# Substitutions in a minibinder against a Homburgvirus nuclease

The target is the crossover junction endodeoxyribonuclease from Homburgvirus.

Target sequence: MIIVGIDLSSVKTGVAIVERDAYGNCNLIETRIIITHSTWDIGRRLDVFEKAMLAIWEEFQPDIIVREGGFVHGNRATKILYKFYGVLDHLYYEFRNGEKKMNVYMPKAVKKAVTGNGNSSKQQVADALPRWIHMDNPLEYSDDETDAIAVALTFLKDIEELRSLSTRTE

Starting binder: MDKEKQKLVNNMSRQVGVYLRREKRSEKALAMMKKSLRDNFDAEQKAALRGKLLKIKEEYRKAGKLTPEIRQILDEALEVLDQ

This is the structural model for those sequences.
Amino acid sequence: MIIVGIDLSSVKTGVAIVERDAYGNCNLIETRIIITHSTWDIGRRLDVFEKAMLAIWEEFQPDIIVREGGFVHGNRATKILYKFYGVLDHLYYEFRNGEKKMNVYMPKAVKKAVTGNGNSSKQQVADALPRWIHMDNPLEYSDDETDAIAVALTFLKDIEELRSLSTRTE
Amino acid sequence: MDKEKQKLVNNMSRQVGVYLRREKRSEKALAMMKKSLRDNFDAEQKAALRGKLLKIKEEYRKAGKLTPEIRQILDEALEVLDQ
Repeated sequence: MIIVGIDLSSVKTGVAIVERDAYGNCNLIETRIIITHSTWDIGRRLDVFEKAMLAIWEEFQPDIIVREGGFVHGNRATKILYKFYGVLDHLYYEFRNGEKKMNVYMPKAVKKAVTGNGNSSKQQVADALPRWIHMDNPLEYSDDETDAIAVALTFLKDIEELRSLSTRTE
Repeated sequence: MDKEKQKLVNNMSRQVGVYLRREKRSEKALAMMKKSLRDNFDAEQKAALRGKLLKIKEEYRKAGKLTPEIRQILDEALEVLDQ
């Protein structure tokens, strides 16, 4: 099963591609960061975002696509972010032929799923990931990447298919 | 280099590595990767990426995996970094 987890942002969107293999292990396949610049007009930013996201979905053919939900009392930043949510929702509708609604997890639920504490810092989320998923050099990943991985793992926990990795290597 | 800037360099380098390991390589994905290399990094990051891509090229050469296709992809990426 291939899961795409999305940490949506107007500037740097984290995208994680996670595999749950036939043995029940979680493997990190890749992370992507979609960058749009605040100096670009909104049409260009949304076009670049949509094309990059669709290219990821076409390349990996995910079974599941999940994202973190937005909830912020912000003015301009929140309004811009909701335009990206709208594009993502429309892209998902087209990619799935309208058959399924995307799973959305609120930030507190994501943090709780990975760390056991819904008020965890970004660093605490990153430090908890190796408990659940095989990944190389976890310290080399940005917050955008580790947050996206956590979103994908939240889906697996929600369907009761996430388990701690053994610390023994063989 | 700033730690956050280095992490973006690391991500881009990983993306190139994964692309090279694909059995089928999309021209659309290559074009987007080259656009990212051109548009998303400052001069310091581009210098670091150049070093990482040259290292990847040398690793492929030593392993006997530097096919004409892989050489062309890496050379195109390196050319974009020099713009």

All structures and effects here are computed predictions; no binding has been measured.

## Step 1: K7R

Is the K7R variant predicted to retain less affinity than the starting binder, our first working design? Yes, it retains less. In helix 1, binder K7 rests against target S142. Arginine keeps the charge, yet the variant has no reliable pose, so contacts cannot explain the loss.

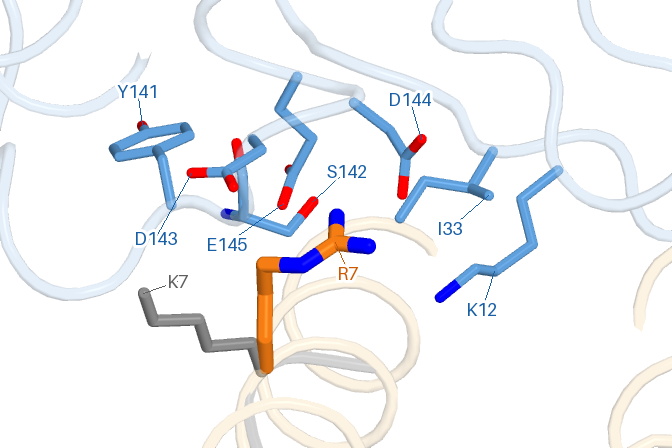
K7R overlaid on the earlier pose, with the old side chain gray, the new one orange and target residues, including Y141 and S142, blue. Only one of the repeated predictions is pictured each time, with dashes for its possible hydrogen bonds; the description keeps to bonds found in a majority of the models.

## Step 2: N40I

True or false: N40I is predicted to favor binding. False; it would disfavor it. Binder N40, in helix 2, touches target I35 and hydrogen-bonds to target H37. Isoleucine's side chain cannot form that bond, a plausible cause, though the variant's placement is uncertain.

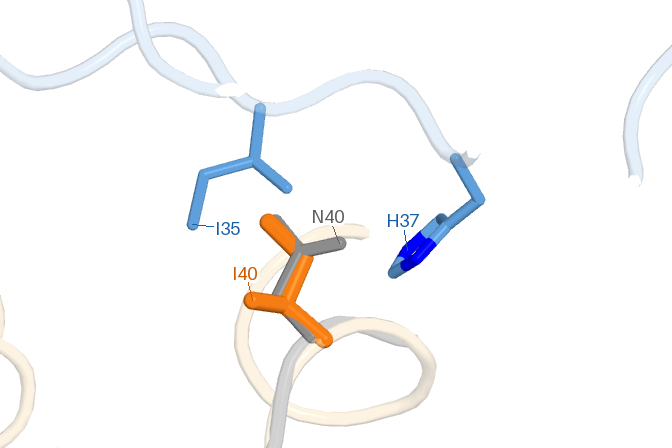
N40I overlaid on the earlier pose, beside target I35 and H37.

## Step 3: N11R

Should N11R be avoided? Yes, predicted binding drops. From helix 1, binder N11 hydrogen-bonds to target E145 and T31, including the T31 backbone, and lies against I33. The variant cannot be placed reliably; arginine is probably too long for this compact network.

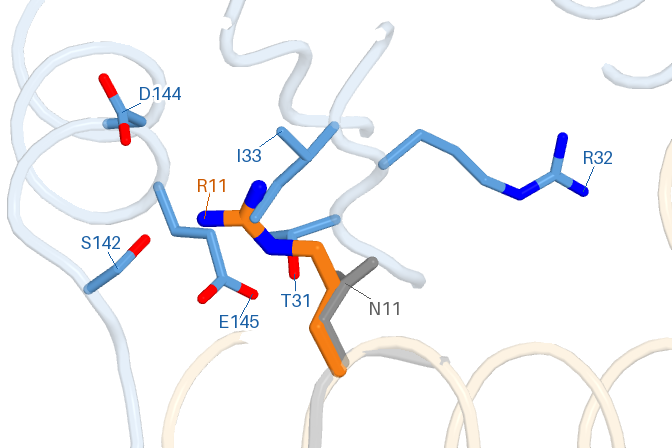
N11R overlaid on the earlier pose, near target T31, I33 and E145.

## Step 4: V18A

Does V18A leave less predicted affinity than the working design has? No, it gives far more, and is carried forward. Both side chains touch target E30 from helix 1. Elsewhere, binder M32 gains contact with target K51, and binder D39 forms a salt bridge with target R44. The smaller alanine may let the binder seat more closely.

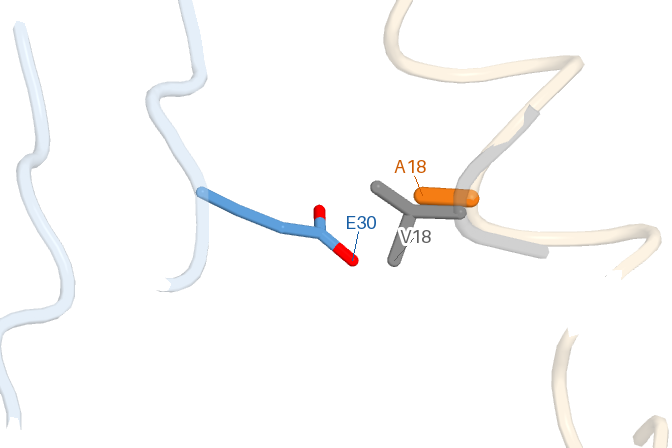
V18A beside target E30.

## Step 5: Q15R

True or false: Q15R would favor binding in the model. False; it would strongly disfavor it. Binder Q15, in helix 1, lies against target R32. Arginine instead touches target F60 and forms a salt bridge and backbone hydrogen bond with target E59, in a different pose. Repulsion from target R32 may displace the binder.

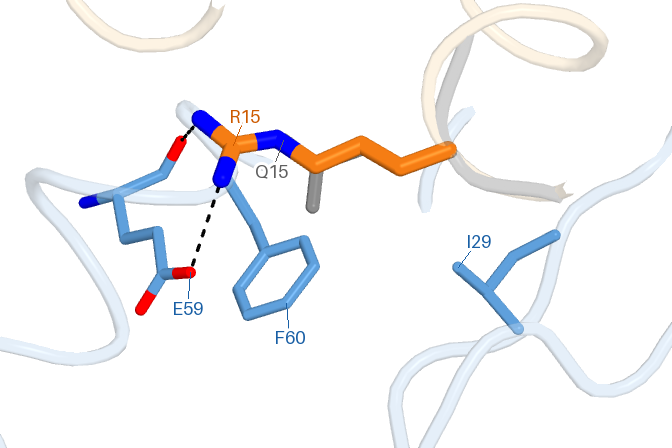
Q15R near target E59 and F60, with the old binder overlaid on the new pose.

## Step 6: K7R

With A18 in the binder, should K7R be avoided? Yes, modelled binding drops again. Arginine keeps lysine's contacts with target Y141 and S142 and adds E140, but loses a hydrogen bond to the Y141 backbone. Binder E4 also approaches the like-charged target D144. Either change could contribute.

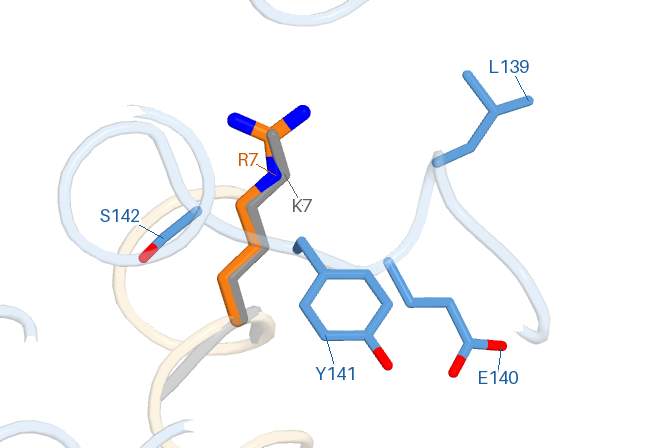
K7R beside target E140, Y141 and S142.

## Step 7: L8V and R14K

Does the variant with L8V and R14K retain less predicted affinity? Yes, far less. In helix 1, binder L8 touches target K12 and I33, while binder R14 lies on target Y141 and pairs with E145. The shorter replacements may not reach as well, but no dependable pose emerges, and their effects cannot be separated.

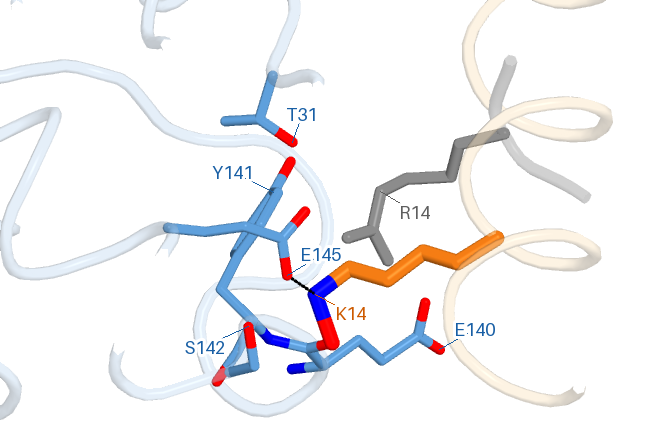
R14K near target Y141 and E145.

## Step 8: N10Y and Q15D

True or false: N10Y with Q15D, both in helix 1, is expected to favor binding. False; the pair would greatly disfavor it. Binder N10 only grazes target E140, and binder Q15 meets target R32. The variant's placement is unresolved, leaving open whether tyrosine's bulk, aspartate's charge or something else is responsible.

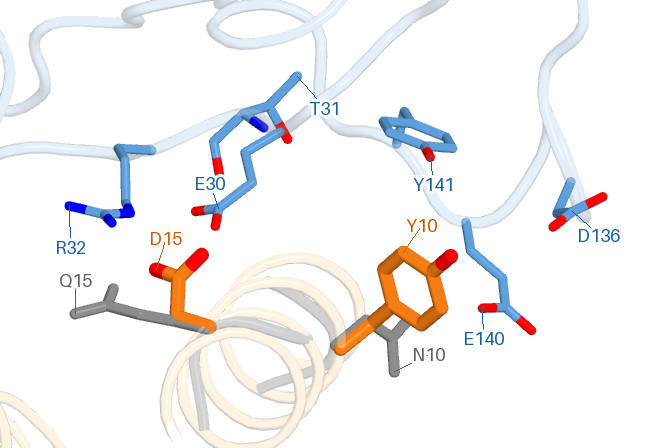
N10Y and Q15D overlaid on the earlier pose, near target E30, R32 and E140.

## Step 9: R25P and K35M

Should R25P with K35M be avoided? No, the pair boosts predicted binding, and both substitutions are kept. Binder loop position 25 has no lasting target contact before or after, and position 35, in helix 2, loses a faint touch on target V48. Binder N10 now rests on target E140, while binder M32 leaves target K51 and A55. Proline might stiffen the loop, but the contacts offer no clear explanation, and neither substitution can be credited alone.

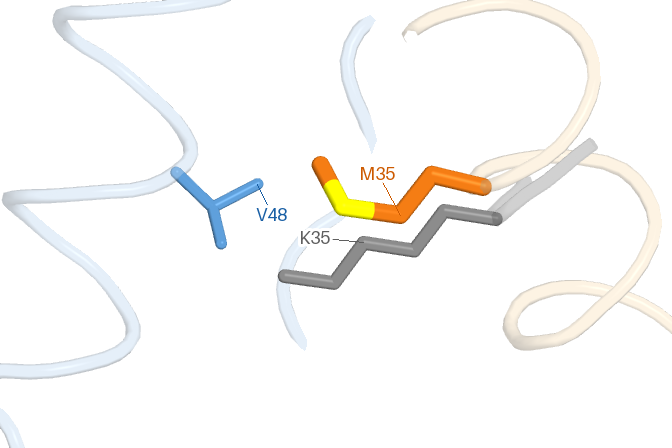
K35M near target V48.

## Step 10: R22A

Does the R22A variant retain less computed affinity? Yes, much less. Binder R22 reaches from a loop to form salt bridges with target E30 and E59, despite the nearby positive target R32. Alanine loses both, and binder N10 and A18 lose their packing too. A new bridge from binder R14 to target E140 apparently cannot compensate.

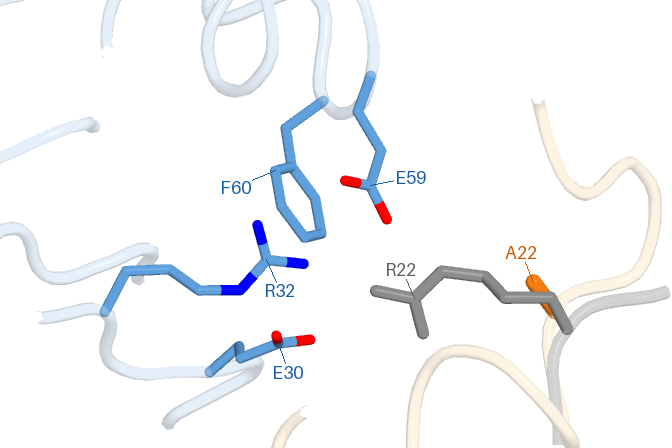
R22A near target E30, R32 and E59.

## Step 11: R14V

True or false: R14V is predicted to favor binding. False; it would sharply disfavor it. Binder R14 offers a long surface to target Y141 and a positive charge to target E145. Short, neutral valine presumably replaces neither, and the model finds no convincing pose.

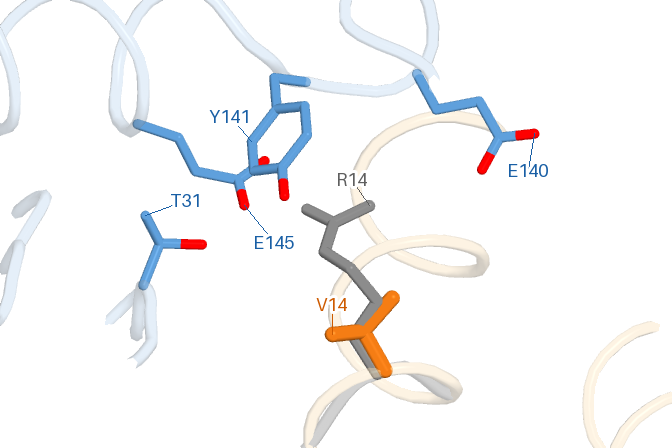
R14V overlaid on the earlier pose, near target Y141 and E145.

## Step 12: K7R and N11R

Should K7R with N11R be avoided? Yes, predicted binding falls steeply. Binder R11 forms a salt bridge with target E145 but loses asparagine's hydrogen bonds to target T31. Binder R7 leaves target Y141 and S142, merely brushing L139 and E140. Binder L8, N10 and R14 also lose contacts, suggesting that helix 1 fits less well.

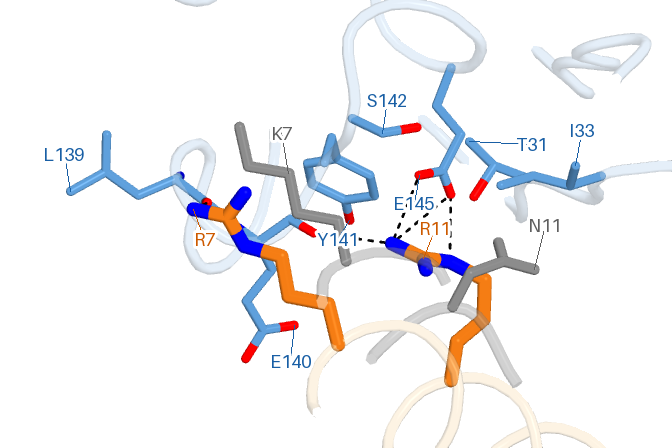
K7R and N11R near target T31, Y141 and E145.

## Step 13: M32Q

Does the M32Q variant retain less predicted affinity? No, it holds more, and becomes the working design. From helix 2, both methionine and glutamine touch target A52, so the contacts do not explain the gain. A polar side chain of similar length may better suit the charged surroundings.

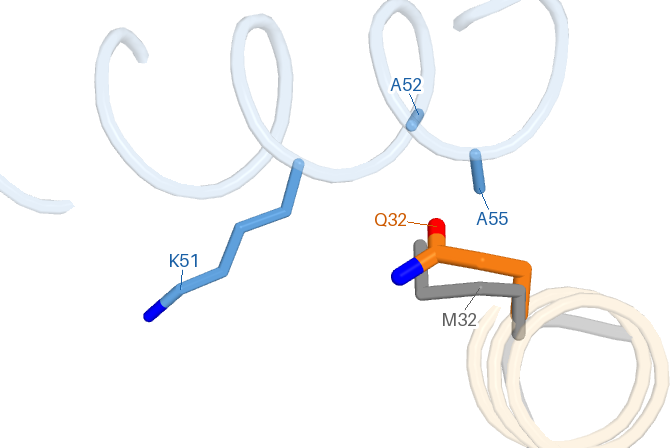
M32Q beside target K51, A52 and A55.

## Step 14: K7E and L8Y

True or false: K7E with L8Y would favor binding in the model. False; the pair would disfavor it. Binder E7 still touches target Y141 and S142. Binder Y8 keeps target I33, trades I35 for K12 and hydrogen-bonds to D144. Binder E4 pairs with target K12 but nears the negative D144. Lost hydrophobic packing or charge repulsion may outweigh the new bonds; neither substitution is tested alone.

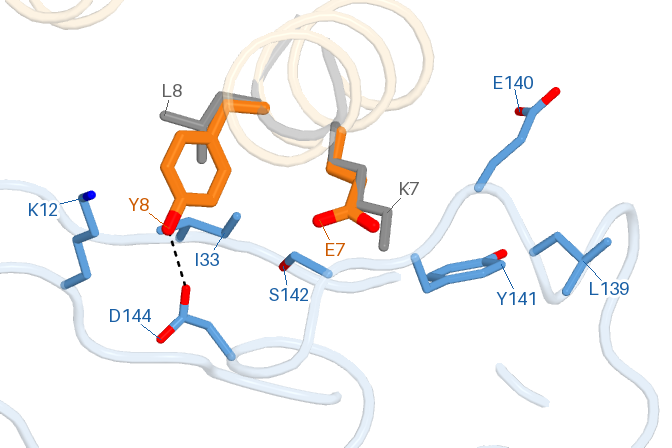
K7E and L8Y near target K12, I33, Y141 and D144.

## Step 15: Q15R and K46R

Should Q15R with K46R be avoided? Yes, computed binding drops greatly. Binder position 46, in helix 3, makes no stable target contact with either side chain. Binder R15 again exchanges target R32 for E59 and F60 in an altered pose. Since Q15R alone does this in step 5, it is the likely cause.

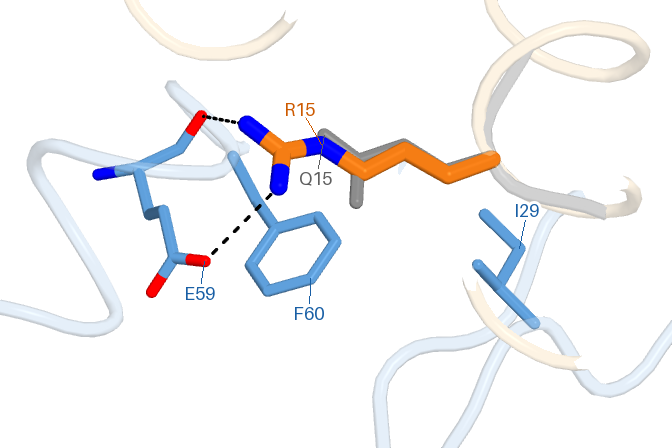
Q15R beside target I29, E59 and F60, with the old binder overlaid on the new pose.

## Step 16: R22S

Is the R22S variant expected to retain less affinity? Yes, far less. The binder loop loses its salt bridges to target E30 and E59 and its contact with F60, and binder A18 parts from target E30. Serine fares like alanine, suggesting that polarity cannot replace arginine's reach and charge.

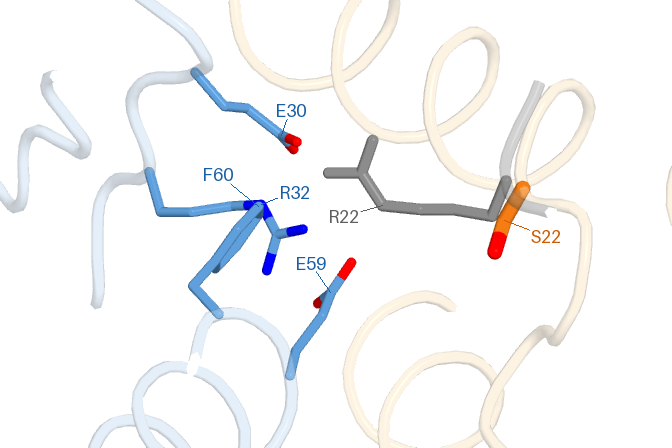
R22S near target E30, E59 and F60.

## Step 17: Q32W

True or false: Q32W is predicted to favor binding. False; it would strongly disfavor it. Binder W32 keeps glutamine's contact with target A52 and adds target R32, while binder R38 is no longer close to the like-charged target R44. These changes do not account for the loss; tryptophan may simply be too bulky.

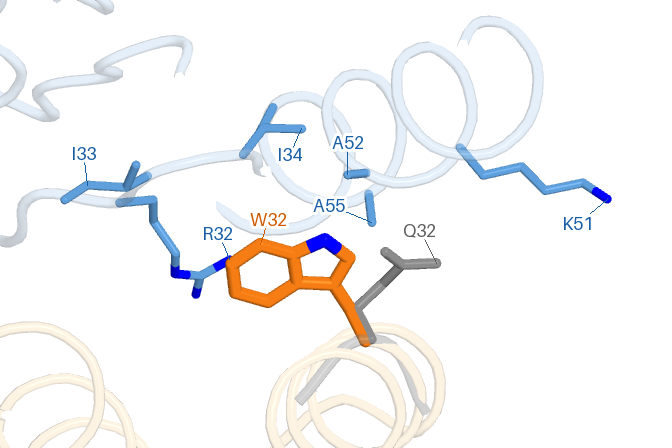
Q32W near target R32, K51 and A52.

## What the predictions favor

The best design, from step 13, carries V18A, R25P, M32Q and K35M and is predicted to bind far better than the start.

Its sequence: MDKEKQKLVNNMSRQVGAYLRREKPSEKALAQMKMSLRDNFDAEQKAALRGKLLKIKEEYRKAGKLTPEIRQILDEALEVLDQ

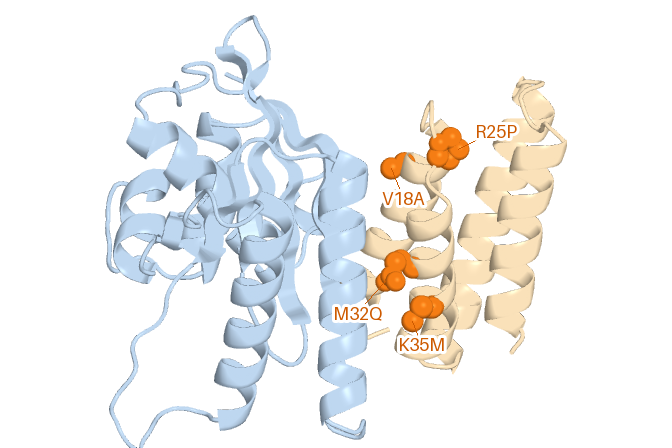
The final complex, with the target pale blue, the binder pale orange and side chains that differ from the start as orange spheres.

In binder helix 1, the predictions favor asparagine at 11 for hydrogen bonds to target T31 and E145, and arginine at 14 to lie on target Y141 and pair with E140 and E145. Around these, they prefer lysine at 7, neutral glutamine at 15 and small alanine at 18. Leucine at 8 covers target I33 and I35, though it is only varied alongside other positions.

In the binder loop, they favor long, positive R22 bridging target E30 and E59. In helix 2, they prefer glutamine at 32 against target A52 and asparagine at 40 bonded to target H37. Binder K28 and D39, never varied, add salt bridges to target E58 and R44 respectively. Binder P25 and M35 are supported only as a pair.

The predictions argue against arginine at binder positions 7, 11 and 15, short neutral residues at 14 and 22, tryptophan at 32 and isoleucine at 40.